Q: What is the target, and where does the binder sit?

A: It is a bacterial nucleotidyl transferase of the AbiEii/AbiGii toxin family. A helical minibinder lies against a helix near its C-terminus and a neighbouring loop. All structures and binding outcomes here come from computation, not measurement.

Q: These are the starting sequences.

Target: MELQKKLVNLCAALNRAGIKYVVVGGCAVILHGYFRTTHDIDLLVEPSLENIRRLKKALYAFLGSDEVFDIRDDDIMRYAVVRFAPESEAIAIDLIGKIGKITFETTTNDIEEVEIEGIKIPVYGLTTLIETKKGVRAKEDLLFLRCKKEYIEREHK

Binder: SVEREYFELFMTFGRNPEIRRRYGPEVMEEVRRALDRADDPELRIILRMLIRLLSASPSPLEALDQ

Modelled complex:
């Protein structure tokens, strides 16, 4: 419950600010129907200076934490992943510029929308999520994604 | 395959809360017994997925992590 509320409210704030992002990782698997918990919200973001500046303003408005200003405008481009885990929060937010060869710009064709509590949440489709398995320690997530993809493919025949 | 059949059951119960409510308790017992006997790691993962789905029944805390 707390994770779902935080995810929905975060995405609502990002949507209002026009941020170019997509939910990946454990939250994306959960949004596709795998009932498990996670401690992280993983966002793949477009790393342009304009998008990141807007993102930082939106995160500050959402969390109220001055720690957001420790993120430099070009950190996501330089490091590919920036972890934002303010002391007052139990859930970390990972800001990801790329996963291997996958970037926001190269995968816009495989973004789905999941609607929760009236909020449209952009999430990668099953094919892209399967490809992002690098660093994922849960063989369970990958098994779920593959099984669901096969299930959906059988329905369309 | 047996893994495919259990995953299809998972999708059926996930999509049909009314069927899950009515038949879930009986199916839960069958799934727990199957898990006790299963040796295949992937089958065990799918059976645990089913158990978590079926355990998401109404509770006083209304933990809606589904």
């Amino acid at each position: 419950m707390e994770l779902q509320k935080k995810l929905v409210n975060l995405c609502a704030a990002l949507n209002r600010a026009g941020i170019k992002y997509v939910v990946v990782g454990g939250c994306a698997v959960i949004l596709h129907g795998y009932f498990r918990t996670t401690h992280d919200i993983d966002l793949l973001v477009e790393p342009s200076l304009e998008n990141i500046r807007r993102l930082k303003k939106a995160l500050y408005a959402f969390l109220g934490s001055d720690e957001v200003f420790d993120i430099r405008d070009d950190d996501i481009m330089r490091y590919a992943v920036v972890r934002f885990a303010p002391e007052s929060e139990a859930i970390a937010i990972d800001l990801i510029g790329k996963i291997g060869k996958i970037t926001f710009e190269t995968t816009t064709n495989d973004i789905e929308e999941v609607e929760i509590e009236g909020i449209k949440i952009p999430v990668y489709g099953l094919t892209t999520l399967i490809e992002t398995k690098k660093g994922v320690r849960a063989k369970e997530d990958l098994l779920f994604l593959r099984c669901k993809k096969e299930y959906i493919e059988r329905e369309h025949k | 395959s047996v893994e495919r059949e259990y995953f299809e059951l998972f999708m059926t119960f996930g999509r049909n809360p009314e069927i899950r409510r009515r038949y879930g308790p009986e199916v839960m017992e069958e799934v727990r017994r199957a898990l006790d006997r299963a040796d295949d790691p992937e089958l065990r993962i799918i059976l645990r997925m089913l158990i978590r789905l079926l355990s998401a029944s109404p509770s006083p805390l209304e933990a809606l992590d589904q």

After binder glutamate 8 to aspartate and alanine 63 to isoleucine, does it attach better?

A: Yes, it is predicted to attach better, and both replacements carry forward. In helix 1, the shorter Asp8 still rests on target Tyr151 and forms a salt bridge with Arg154. Position 63, in helix 4, has no steady contact either way. The binder shifts, but the contacts don't explain the gain.

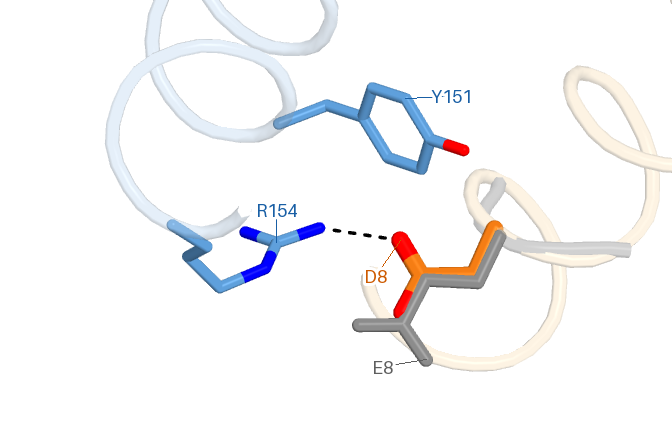
Glutamate 8 to aspartate by target Tyr151 and Arg154, with the old side chain gray, the new orange and target residues blue. Only one of the repeated predictions is pictured each time, with dashes for its possible hydrogen bonds; a bond that most other predictions lack is treated as absent in the text.

Q: Is binding impaired by proline 60 to aspartate and leucine 61 to methionine?

A: No, predicted binding is preserved, so the best design so far stands. Helix 4 trades contacts as the binder shifts: Asp60 reaches target Phe35, while Met61 loses leucine's contact with target Gln4, which binder Glu62 and Ile63 now meet.

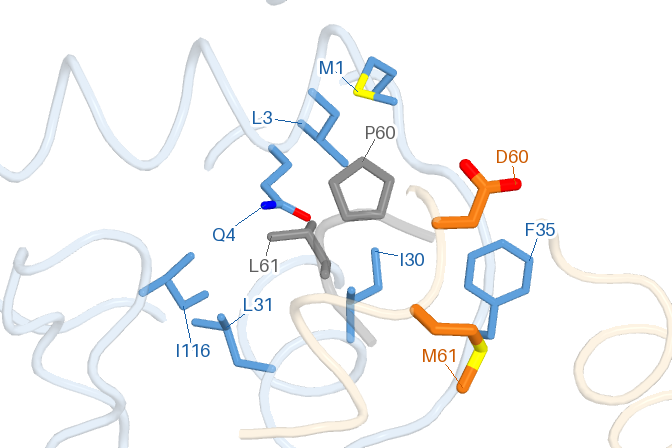
Proline 60 to aspartate and leucine 61 to methionine near target Gln4 and Phe35.

Q: How do phenylalanine 7 to alanine and arginine 52 to histidine alter recognition?

A: Predicted recognition worsens sharply, with no reliable placement. Phe7, in helix 1, nestles among target Phe144, Cys147, Lys148 and Tyr151, a space alanine probably cannot fill. Arg52, in helix 3, hydrogen-bonds to target Tyr34 and Phe35's backbone, so either loss could matter.

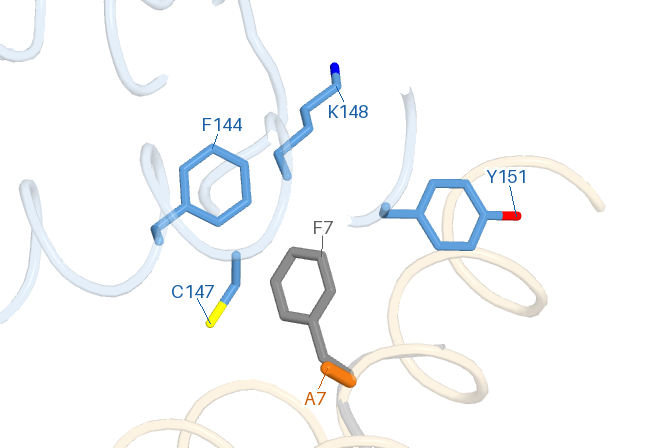
Phenylalanine 7 to alanine among target Phe144, Cys147, Lys148 and Tyr151.

Q: Would isoleucine 46 to threonine and isoleucine 63 to tyrosine disrupt binding?

A: Yes, modelled binding weakens. In helix 3, Ile46 grazes target Leu143 and Cys147; the more polar threonine grazes only Leu143. Tyr63 reaches target Phe35 and Arg36, without net benefit.

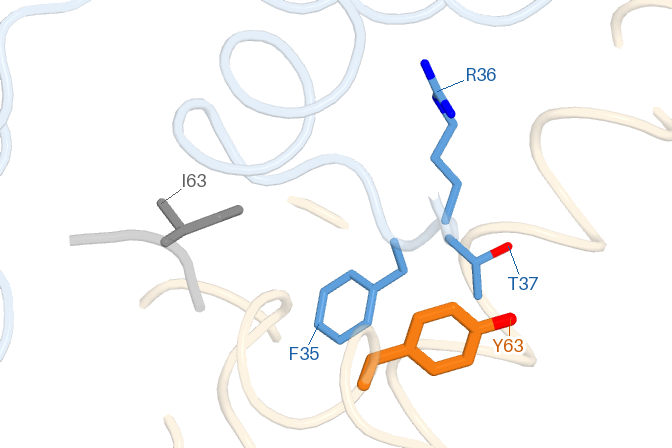
Isoleucine 63 to tyrosine near target Phe35 and Arg36.

Q: Does the binder attach better after arginine 4 to tryptophan and isoleucine 46 to serine?

A: No, it is predicted to attach far less well, and its placement becomes uncertain. Arg4, in helix 1, lies against target Arg154 despite their like charges. Tryptophan may fit poorly there, or serine may remove useful hydrophobic bulk.

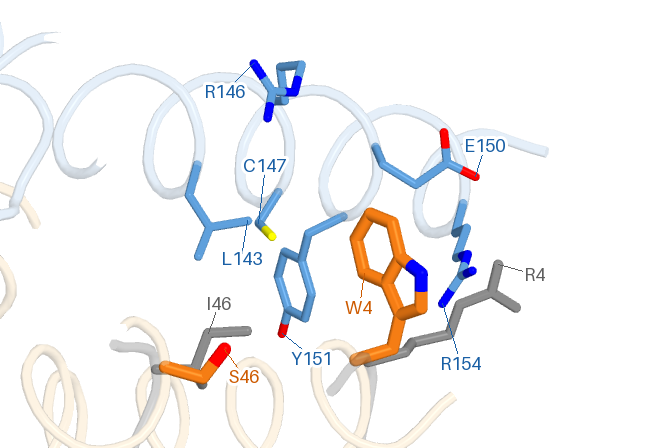
Arginine 4 to tryptophan and isoleucine 46 to serine near target Leu143, Cys147 and Arg154.

Q: Is binding impaired by aspartate 8 to glycine and leucine 64 to glutamine?

A: Yes, predicted binding is impaired. Gly8 loses the bridge to target Arg154, only brushes Tyr151 and may loosen its helix. Position 64, in helix 4, lacks steady contact before and after. New salt bridges, from binder Arg4 to target Glu150 and binder Arg48 to target Glu140, don't compensate.

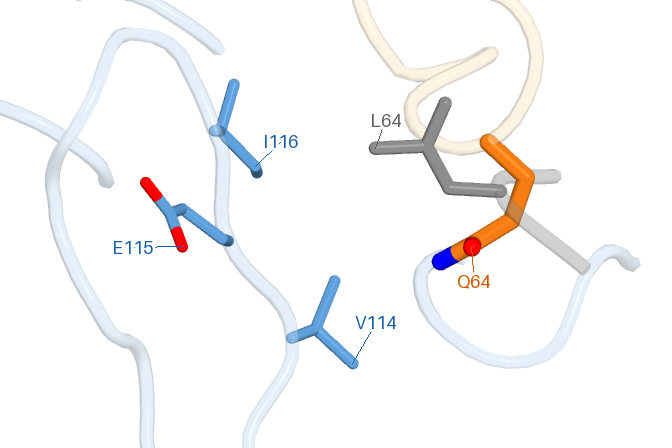
Leucine 64 to glutamine near target Val114, Glu115 and Ile116.

Q: How do phenylalanine 7 to aspartate and isoleucine 45 to lysine alter recognition?

A: Predicted recognition is much worse, with no dependable pose. Both put charge where hydrophobic side chains pack, probably at a cost: Phe7 beside target Phe144, and Ile45, in helix 3, against target Glu140 and Leu143.

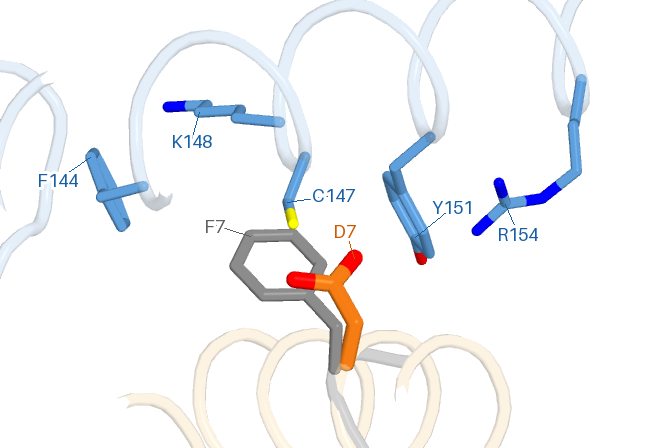
Phenylalanine 7 to aspartate near target Phe144, Cys147 and Tyr151.

Q: Would methionine 49 to glutamine and arginine 52 to asparagine disrupt binding?

A: No, they enhance predicted binding and join the best design so far. In helix 3, Gln49 keeps methionine's contact with target Tyr34, leaves Phe144, and meets Phe35, hydrogen-bonding to its backbone. Asn52 gives up arginine's hydrogen bonds and rests on Phe35, as binder Phe10 now does. Glutamine's amide plausibly suits the loop's exposed backbone, though neither replacement appears alone.

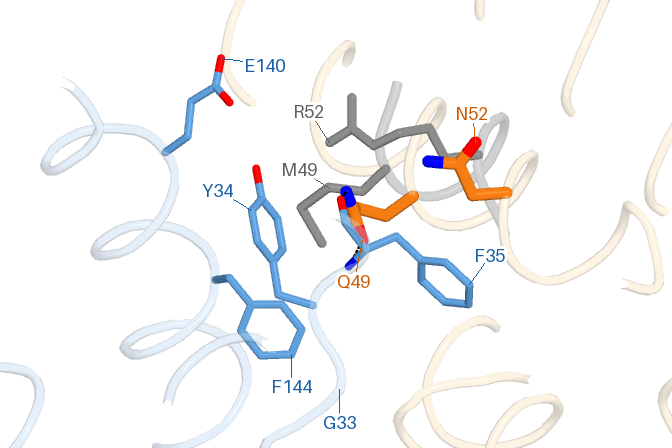
Methionine 49 to glutamine and arginine 52 to asparagine by target Tyr34 and Phe35.

Q: Does it attach better after aspartate 8 to glutamine and isoleucine 63 to alanine?

A: No, it is expected to attach less well. Neutral Gln8 stays on target Tyr151 but loses the bridge to Arg154, while Ala63 loses a faint contact with target Leu31. As with glycine, the missing charge may matter.

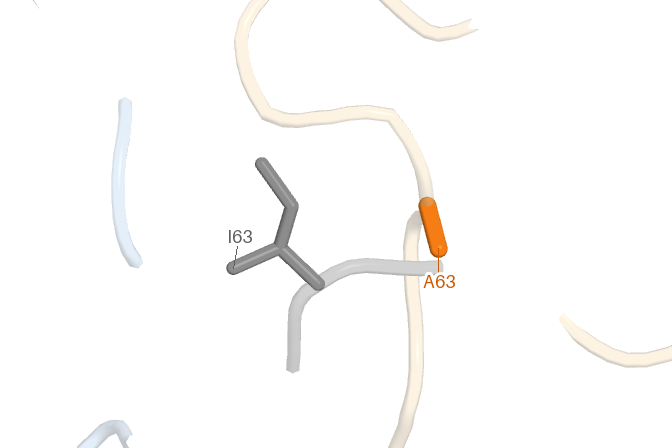
Isoleucine 63 to alanine, with no target residue close enough to draw.

Q: Is binding impaired by glutamine 49 to leucine and isoleucine 63 to aspartate?

A: Yes, severely in the prediction. Leu49 sits on target Tyr34 and Phe144, as methionine does, and cannot make glutamine's hydrogen bond. Binder Phe10 loses target Phe35, while Asp63 brings a charge against that ring. Either replacement could be responsible.

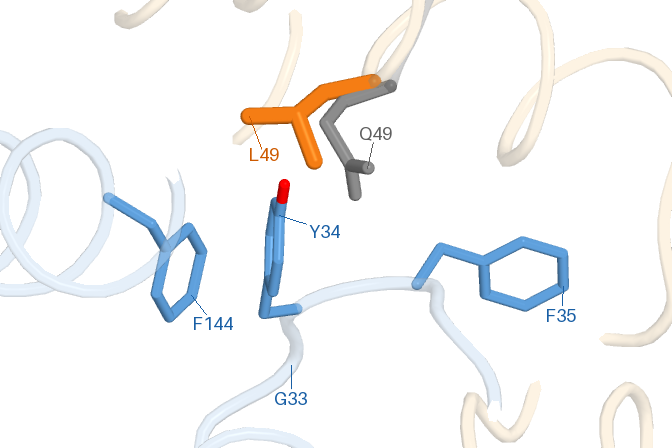
Glutamine 49 to leucine by target Tyr34, Phe35 and Phe144.

Q: How do phenylalanine 7 to glutamine and leucine 61 to aspartate alter recognition?

A: Modelled recognition worsens greatly, leaving the pose uncertain. Leu61 has no steady contact in the best design so far, so suspicion falls on swapping Phe7's ring for a polar amide.

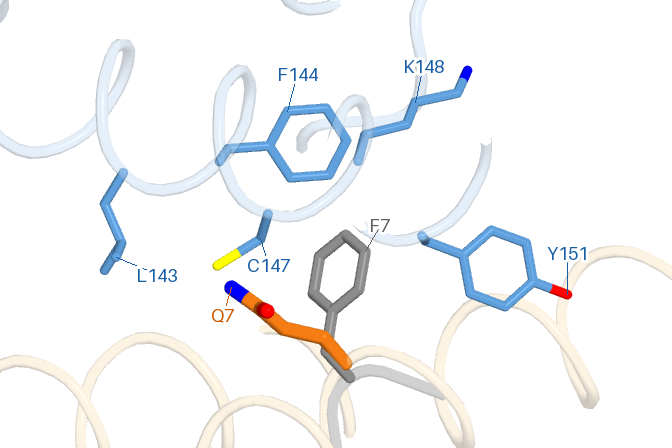
Phenylalanine 7 to glutamine near target Phe144, Cys147 and Tyr151.

Q: Would phenylalanine 7 to leucine and serine 59 to aspartate disrupt binding?

A: Yes, predicted binding is badly disrupted, and no convincing pose emerges. Leucine is hydrophobic but may lack the ring's size and flat shape. However, Ser59, in a binder loop, touches target Phe35, where a charge could also hurt.

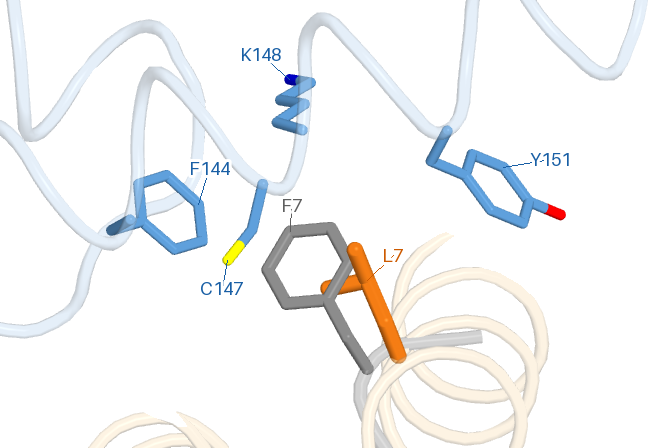
Phenylalanine 7 to leucine among target Phe144, Cys147, Lys148 and Tyr151.

Q: Does it attach better after proline 60 to glutamate and leucine 61 to proline?

A: Yes, it is predicted to attach better, and both are kept. Pro60's contacts with target Gly33 and Phe35 disappear, and neither new residue touches the target steadily. Binder Gln66, however, now meets target Glu115 and hydrogen-bonds to its backbone. Moving the proline may reorient helix 4.

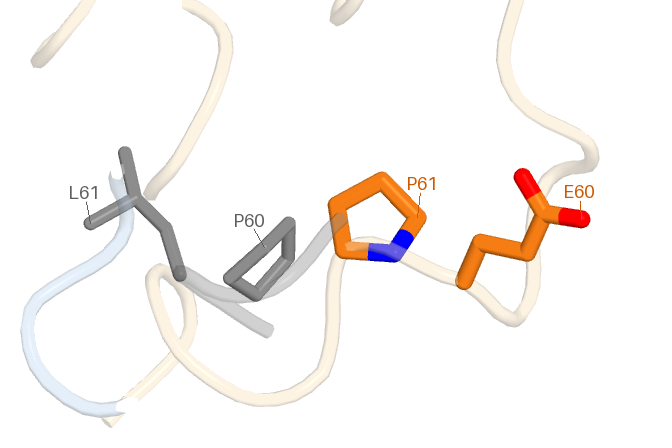
Proline 60 to glutamate and leucine 61 to proline, with no target residue close enough to draw.

Q: Is binding impaired by phenylalanine 10 to arginine and leucine 64 to tyrosine?

A: Yes, predicted binding drops steeply, without a trustworthy pose. Phe10, in helix 1, spans target Phe35 and Phe144, an oily setting that probably disfavors charge. Leu64 now lies against target Gly33, where tyrosine may be too bulky.

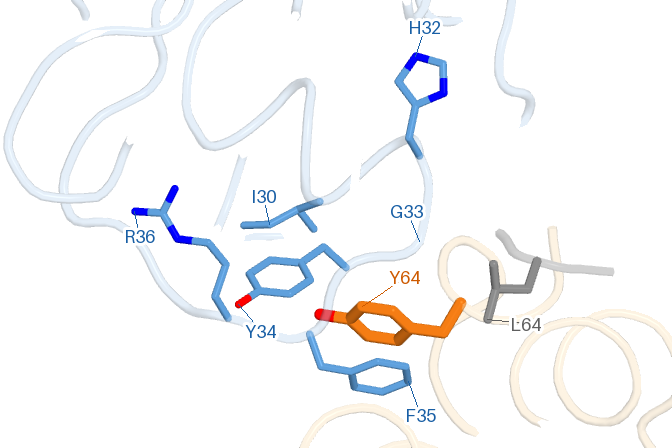
Leucine 64 to tyrosine near target Gly33, Tyr34 and Phe35.

Q: How do arginine 4 to tyrosine and glutamate 62 to lysine alter recognition?

A: Predicted recognition worsens. Tyr4 rests on target Glu150 instead of Arg154, so relieving the like-charge pairing brings no net gain. In helix 4, Glu62 touches target Ile116 and hydrogen-bonds to Glu117's backbone; Lys62 does neither, which may contribute.

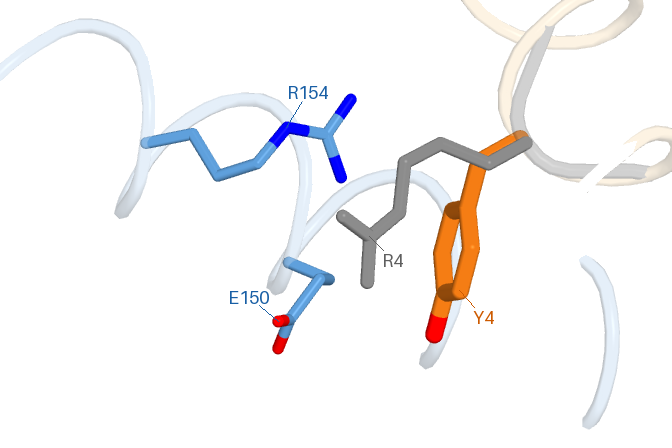
Arginine 4 to tyrosine near target Glu150 and Arg154.

Q: Would phenylalanine 7 to glutamine and glutamate 62 to glutamine disrupt binding?

A: Yes, modelled binding suffers heavily, with no reliable placement. Gln62 could in principle still hydrogen-bond, so losing Phe7's packing seems the likelier cause.

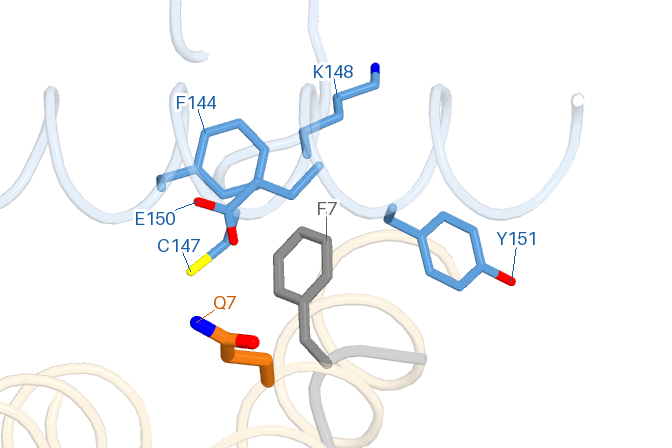
Phenylalanine 7 to glutamine among target Phe144, Cys147, Lys148 and Tyr151.

Q: Which design is best overall?

A: The one carrying Asp8, Gln49, Asn52, Glu60, Pro61 and Ile63. It is predicted to bind far better than the start, with a confidently modelled interface.

Final binder: SVEREYFDLFMTFGRNPEIRRRYGPEVMEEVRRALDRADDPELRIILRQLINLLSASPSEPEILDQ

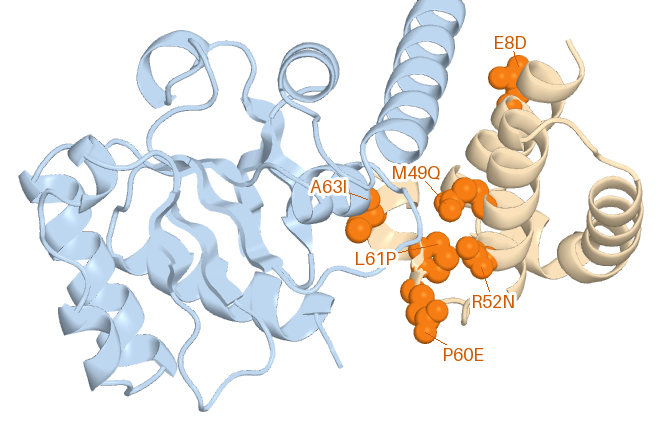
The final complex, target pale blue and binder pale orange, with changed side chains as orange spheres.

Q: What does this target want from a binder?

A: Along the target helix, the predictions favor binder Phe7 and Phe10 against Phe144, hydrophobic Ile45 against Leu143, an acid at position 8 facing Arg154, and Arg15 bridging to Glu155. At the target's Phe35 loop, they favor the amides Gln49 and Asn52. At the binder's tail, they favor Glu60 with Pro61, hydrophobic Ile63 against target Leu31 and Ile116, and Glu62 and Gln66 hydrogen-bonding to target backbone.

They disfavor replacing Phe7, charging positions 10 or 45, neutralising position 8, aromatics at 4 and small polar residues at 46. Every step pairs two replacements, so these individual preferences remain inferences.